# Editing a minibinder against a Niabella VCBS repeat-containing protein

Target, the VCBS repeat-containing protein from Niabella: MKTFSLFMAIACFHFSAAQPQKLPDYFKTEVPRGWVCDALITGDLNKDQQPDAVLVIRNTSAGNFKLHDGLGQDTLDLNPRRLLIYFREGRGYRKILSTDQFLPSVNSAVNPCLADPFAEGSIGIERGLLKMGFHYWLSCGSYEVTDWDYTFRFQQGRFELIGLDVSSLHRASGEMSATSYNFMTGKKQEISGGNEFFPEKDHPGERWSVIKKRPLLNLAVMTDHTVKNRDW

Starting binder: MDIFRLRGFGRFRLIYQYRKLSPEEREEFDREAEELAEEYGISDDDDSYDDDDDSGMSVSTFALFVRLRRLLRRLARR

The predicted pose of the binder on its target:
Amino acid sequence: MKTFSLFMAIACFHFSAAQPQKLPDYFKTEVPRGWVCDALITGDLNKDQQPDAVLVIRNTSAGNFKLHDGLGQDTLDLNPRRLLIYFREGRGYRKILSTDQFLPSVNSAVNPCLADPFAEGSIGIERGLLKMGFHYWLSCGSYEVTDWDYTFRFQQGRFELIGLDVSSLHRASGEMSATSYNFMTGKKQEISGGNEFFPEKDHPGERWSVIKKRPLLNLAVMTDHTVKNRDW
Amino acid sequence: MDIFRLRGFGRFRLIYQYRKLSPEEREEFDREAEELAEEYGISDDDDSYDDDDDSGMSVSTFALFVRLRRLLRRLARR
């Protein structure tokens, strides 16, 4: 057996948002008519040593496809994605979370050049933590590529954002940087000065600062804009 | 060493790209990634959110990820 996360990936991730996956019988009724499954992952989220479930579904309504005349995609799929979380209880499941507000749609009306951040990203459960990564790549208008990696822990009866890791690559210069927020310790770390084109010659350095004290964010009420442009 | 458990830096993007490699390419990546991790003195880590440890993603881990990203690009192109 290889010693890296391939084992976890097979057990925990659906292999792409591009194709529906088969569902266990229990979850067939959780996908309404007109919706498709983009991901189903399992793992222990509440420390009871029973595998819980996270389901991502996407609406396919024809009314949410919009024609676009300009740069980027010709047709924009603006259908919502829904995130569903279930805790295993006995031989069944209890739905803990359902939100249409957090996961990105396939396309963006605000930025038609944006590729689907979820399809190029990932979702998983690791050591009891729910982790979601979104990849922001633009076909026009910017060379900056970012990855936003969210870490949630179930505590206080809800999924709270305990960490956020944002990385940046400039496609033209190769410049790379990262910012890591630890909301449990209240510390922010910024690393800059990396270069993908010349990694043997770069000289990355770090800087630490303090995050403003605030209640932890609750996944149930977060949107796709909650952390963007937020002053930490 | 499981580099995909290291926190930060678009780690899920690396997992995504790794999965697209052929079995032979993944074996090459695994070998070179382990050599790079030893070069940078990186060991498995984990869960910095759970304690008062001030170590976020170290500069060495960041540098390792810059090199791993380049390695994945080369292997995917041959």

All structures and effects described here are computed, not measured by experiment.

## F to M at position 12, R to F at position 13

This variant's grip on the target is predicted to loosen. In the baseline, binder F12 rests against target S122 and K131, while binder R13 forms a salt bridge with target E120 and lies against H135 and D147. The variant has no reliable pose, and neither edit can be blamed alone.

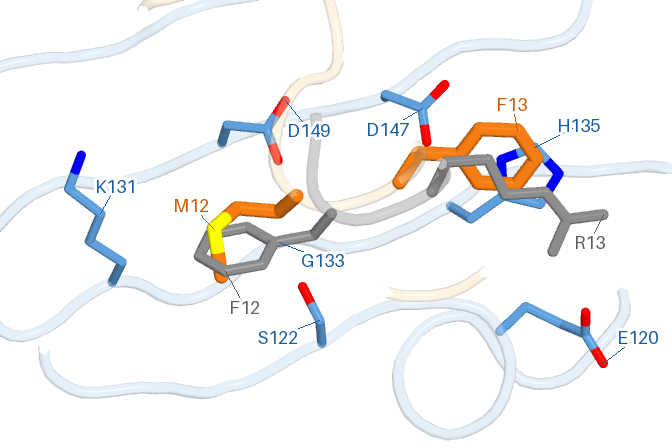
Binder positions 12 (F to M) and 13 (R to F), old side chains gray and new orange, with target residues including E120, S122 and K131 in blue. In every panel, a dashed line is a polar contact in that particular model; only those that persist from model to model count as bonds in the text.

## R to L at position 7

This edit on the binder: predicted binding down vs. the baseline. Binder R7 pairs with target D165 and hydrogen-bonds to S180. Leucine's side chain can do neither, which may explain the variant's uncertain placement.

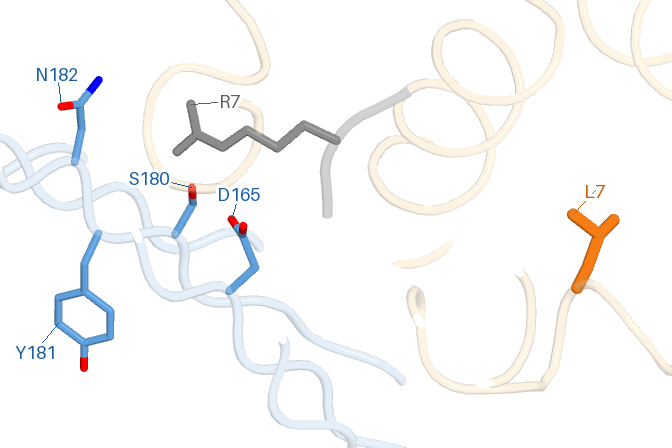
R to L at position 7, overlaid on the earlier pose near target D165 and S180.

## D to W at position 30, M to Y at position 57

The variant's predicted grip is looser than before. Binder D30 only grazes target F4, whereas binder M57 touches target I191 and makes a backbone hydrogen bond to Q189. With both aromatic replacements, no dependable pose emerges to show which matters.

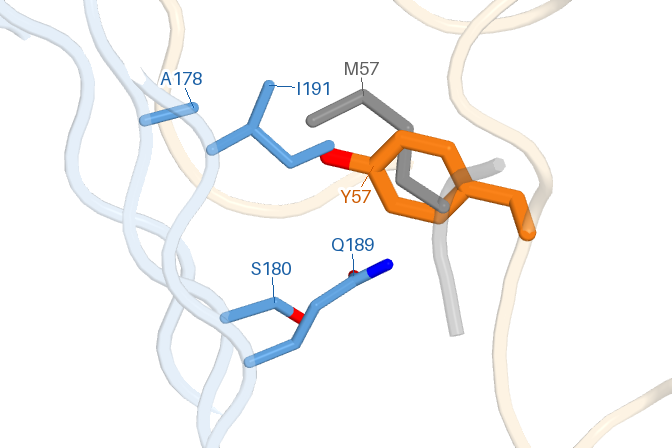
M to Y at position 57, overlaid on the earlier pose near target Q189 and I191.

## F to L at position 4

The modelled grip neither tightens nor loosens. Binder F4 has no consistent partner; the leucine reaches target F7 without evident benefit. The baseline stays.

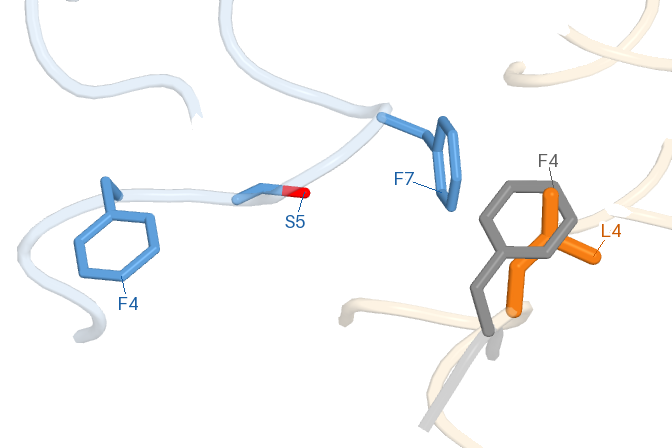
F to L at binder position 4, with target F4, S5 and F7.

## R to M at position 13

Methionine here on the binder: predicted binding down vs. the baseline. The pose becomes uncertain. Methionine is long but uncharged, so the loss suggests that binder R13's salt bridge and hydrogen bond to target E120 matter.

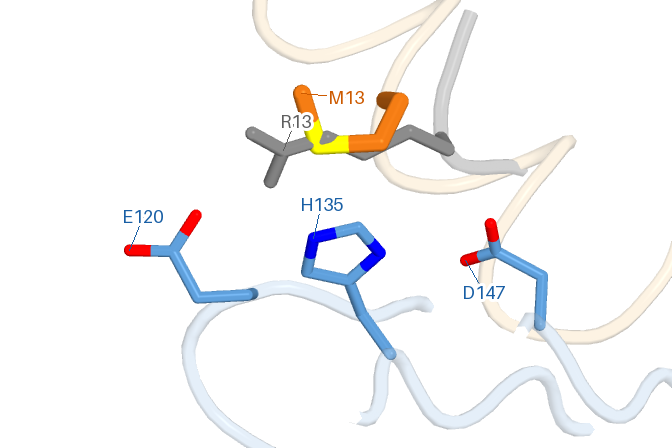
R to M at position 13, overlaid on the earlier pose near target E120, H135 and D147.

## F to I at position 62

The variant's computed grip is looser than before. Binder F62, in helix 3, covers target M176, S177, A178, I191, G194 and P204. Smaller, branched isoleucine probably cannot span this largely nonpolar patch, and the variant finds no convincing pose.

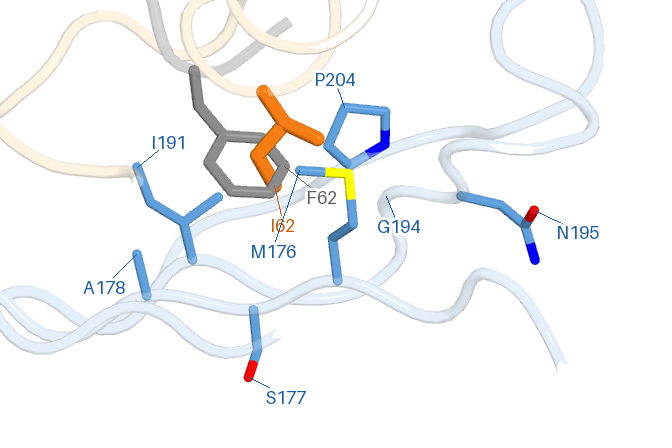
F to I at position 62, with target M176, I191 and P204.

## D to S at position 51

The grip is predicted to neither tighten nor loosen. Binder D51 holds no steady contact, and serine merely brushes target T185. Contacts gained elsewhere bring no clear advantage, so the starting design remains the baseline.

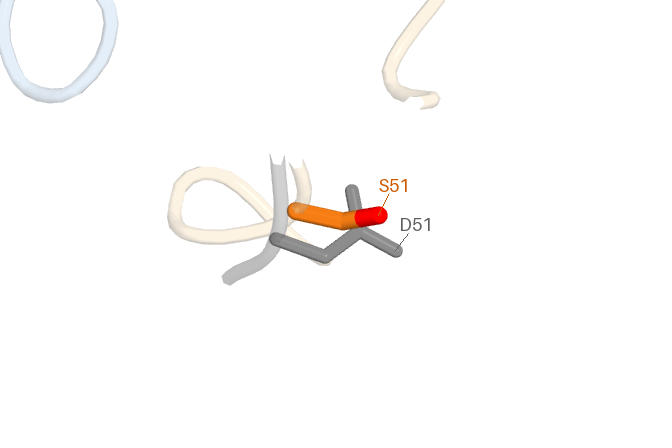
D to S at position 51, with no target residue close enough to draw.

## F to N at position 12

Asparagine here on the binder: predicted binding sharply up vs. the baseline. Where phenylalanine lies against target S122 and K131, asparagine settles against G133 and D149 and hydrogen-bonds to D149. A small amide that donates to a carboxylate seems to suit this polar spot better than a bulky ring. The edit is carried forward.

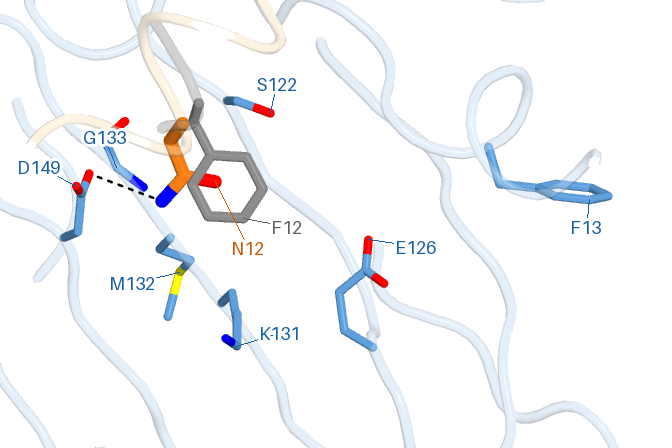
F to N at position 12, with target S122, K131, G133 and D149.

## I to L at position 3

The variant's predicted grip is looser than before. Neither side chain engages the target steadily, yet the pose shifts. Local contacts do not explain the loss.

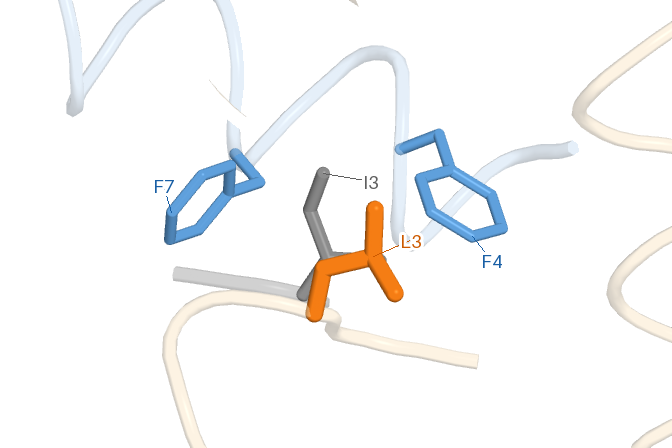
I to L at position 3, with target F4 and F7.

## S to R at position 58

The modelled grip on the target tightens. Serine and arginine alike only skim target Q189 and I191. Binder R19 gains a hydrogen bond to target S122, so the benefit may be indirect. This variant becomes the baseline.

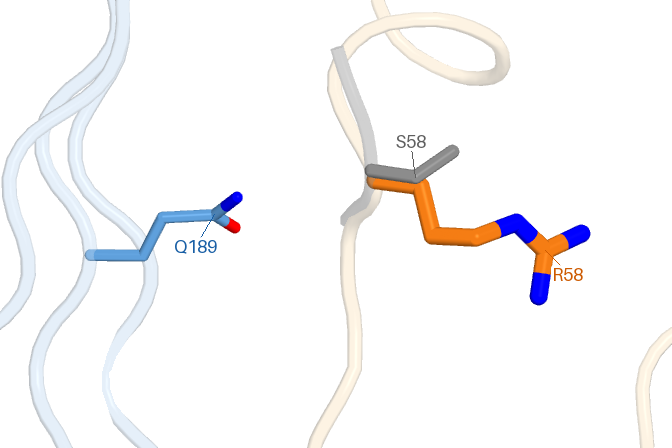
S to R at position 58, with target Q189.

## I to R at position 15

This edit on the binder: predicted binding down vs. the baseline. Packing against target S122 gives way to a salt bridge with E126. Nearby, binder R7 gains polar contacts, but binder F9 trades target S180 and I191 for M176, and binder G10 loses its backbone hydrogen bond to target D149. The loop rearrangement may outweigh the gains.

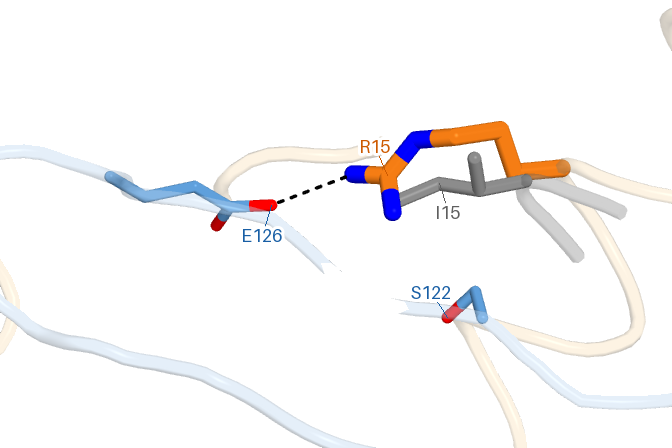
I to R at position 15, with target S122 and E126.

## D to P at position 30

The variant's computed grip is far looser than before. Neither residue holds a target contact, but position 30 lies in binder helix 2, which proline probably distorts. The pose shifts, and binder R5 and F9 lose packing contacts.

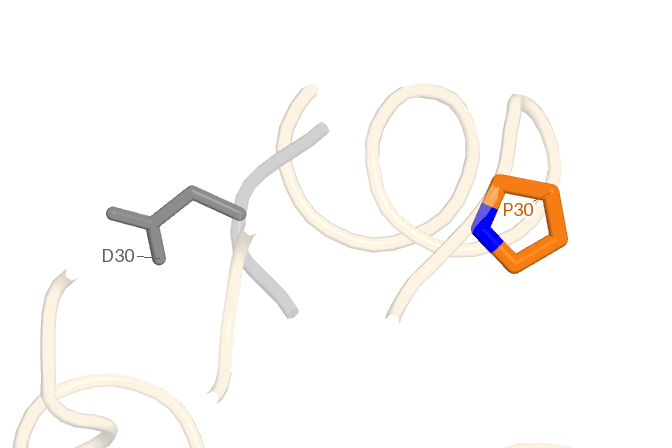
D to P at position 30, with the old binder overlaid on the new pose and no target residue in range.

## R to G at position 13, M to K at position 57

The grip is predicted to loosen. Glycine gives up arginine's contacts with target E120, H135 and D147, and binder position 57 loses its backbone hydrogen bond to target Q189. The binder moves, and either edit could contribute.

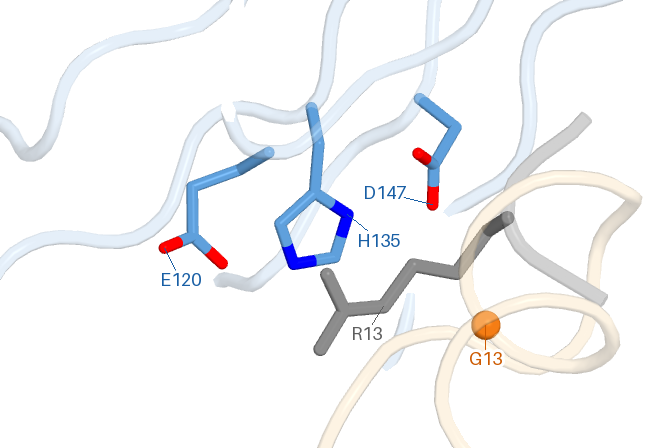
R to G at position 13, with target E120, H135 and D147.

## F to Y at position 9, Y to W at position 16

These edits on the binder: predicted binding down vs. the baseline. Binder F9 spreads across target D165, A178, T179, S180 and I191, whereas tyrosine meets only S167. Binder W16 still touches target E120 but lacks the old hydrogen bond to it. Both losses are plausible causes.

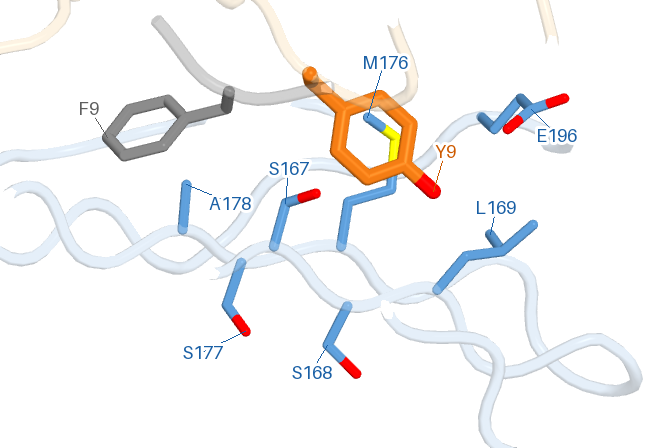
F to Y at position 9, with target S167, M176 and A178.

## I to R at position 15, E to Q at position 25

The variant's predicted grip is tighter than before. Binder R15 again pairs with target E126, while binder R7 engages target D165 and the Y181 backbone. Position 25, in binder helix 2, has no steady contact before or after. Since arginine alone does worse against the same baseline, glutamine makes the difference in its company, though the contacts do not show how. Both edits are carried forward.

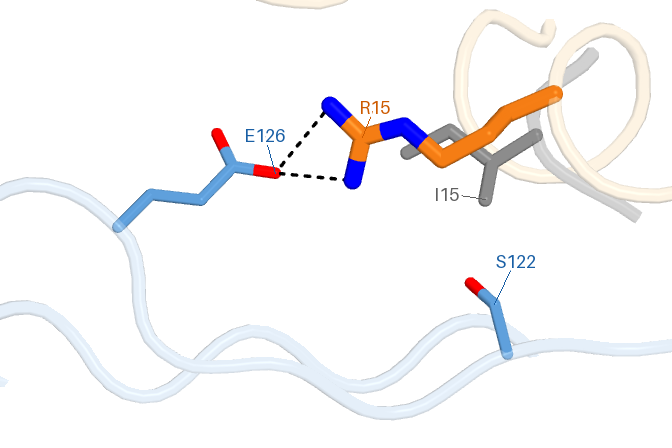
I to R at position 15 in the double variant, with target S122 and E126.

## D to H at position 52

The modelled grip loosens. Binder D52 forms a salt bridge with target K187 that histidine cannot replace. Binder D54 takes over the pairing but loses its backbone hydrogen bond to target N182, so compensation appears incomplete.

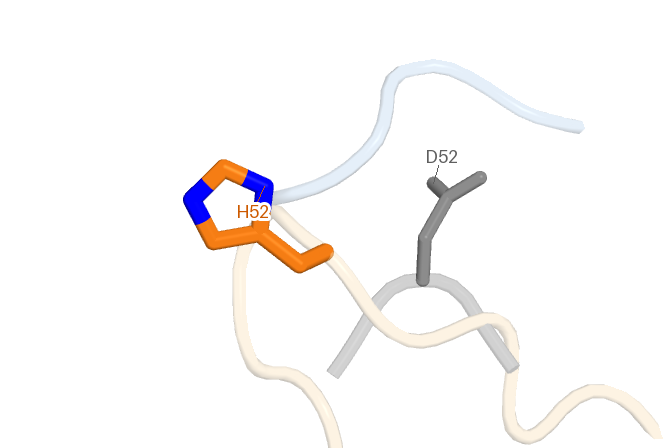
D to H at position 52, with the old binder overlaid on the new pose and no target residue in range.

## R to E at position 5, R to G at position 13

These edits on the binder: predicted binding down vs. the baseline. Binder position 5 leaves target R127, despite now having the opposite charge, and binder G13 no longer holds target E120. The pose changes, and the two effects cannot be separated.

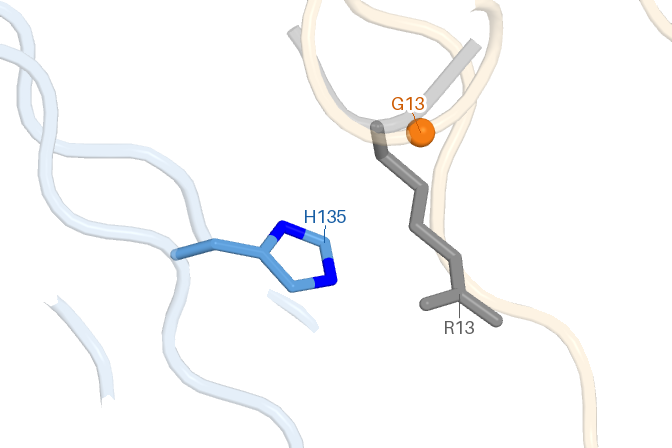
R to G at position 13 near target H135, with the old binder overlaid on the new pose.

## R to F at position 5

The variant's predicted grip is far looser than before. Binder R5 lies against target R127 despite their like charges; phenylalanine meets target E126 instead. The pose shifts and binder R7 and G10 lose hydrogen bonds, suggesting that arginine helps position this loop.

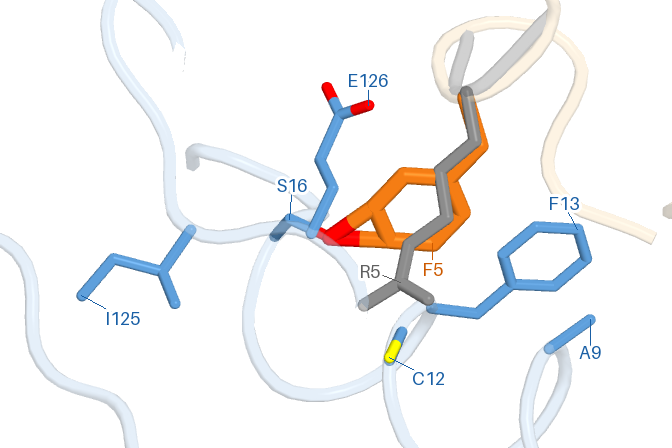
R to F at position 5 near target I125 and E126, with the old binder overlaid on the new pose.

## The final design and what the target wants

The best design carries N12, R15, Q25 and R58, and is predicted to bind far better than the start.

Final binder: MDIFRLRGFGRNRLRYQYRKLSPEQREEFDREAEELAEEYGISDDDDSYDDDDDSGMRVSTFALFVRLRRLLRRLARR

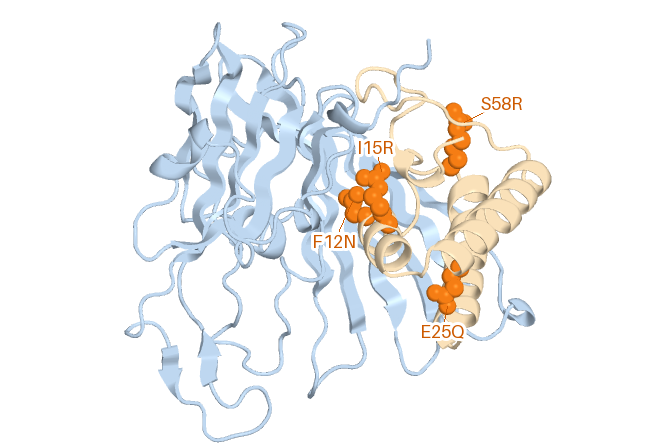
The final complex, target pale blue and binder pale orange, with side chains that differ from the start as orange spheres.

In binder helix 1, the predictions favor a small hydrogen-bonding amide at position 12 for target D149, the largest gain seen, and arginine at 13 for target E120. Arginine at 15 reaches target E126 but is favored only alongside binder Q25.

In the binder loops, they favor arginine at 5, arginine at 7 for target D165, and aspartate at 52 for target K187. Arginine at 58 helps without a clear contact. In helix 3, they favor the aromatic F62 over the target patch around M176, I191 and P204. Binder Y49 also packs broadly, and binder R69 and R73 pair with target E196, though no variant tests them.

The predictions argue against proline in helix 2, hydrophobic replacements for binder R5, R7 or R13, and shrinking F62 to isoleucine. They also caution against judging a charge in isolation: adding a salt bridge or removing a like-charge contact can lower predicted binding when the surrounding contacts rearrange.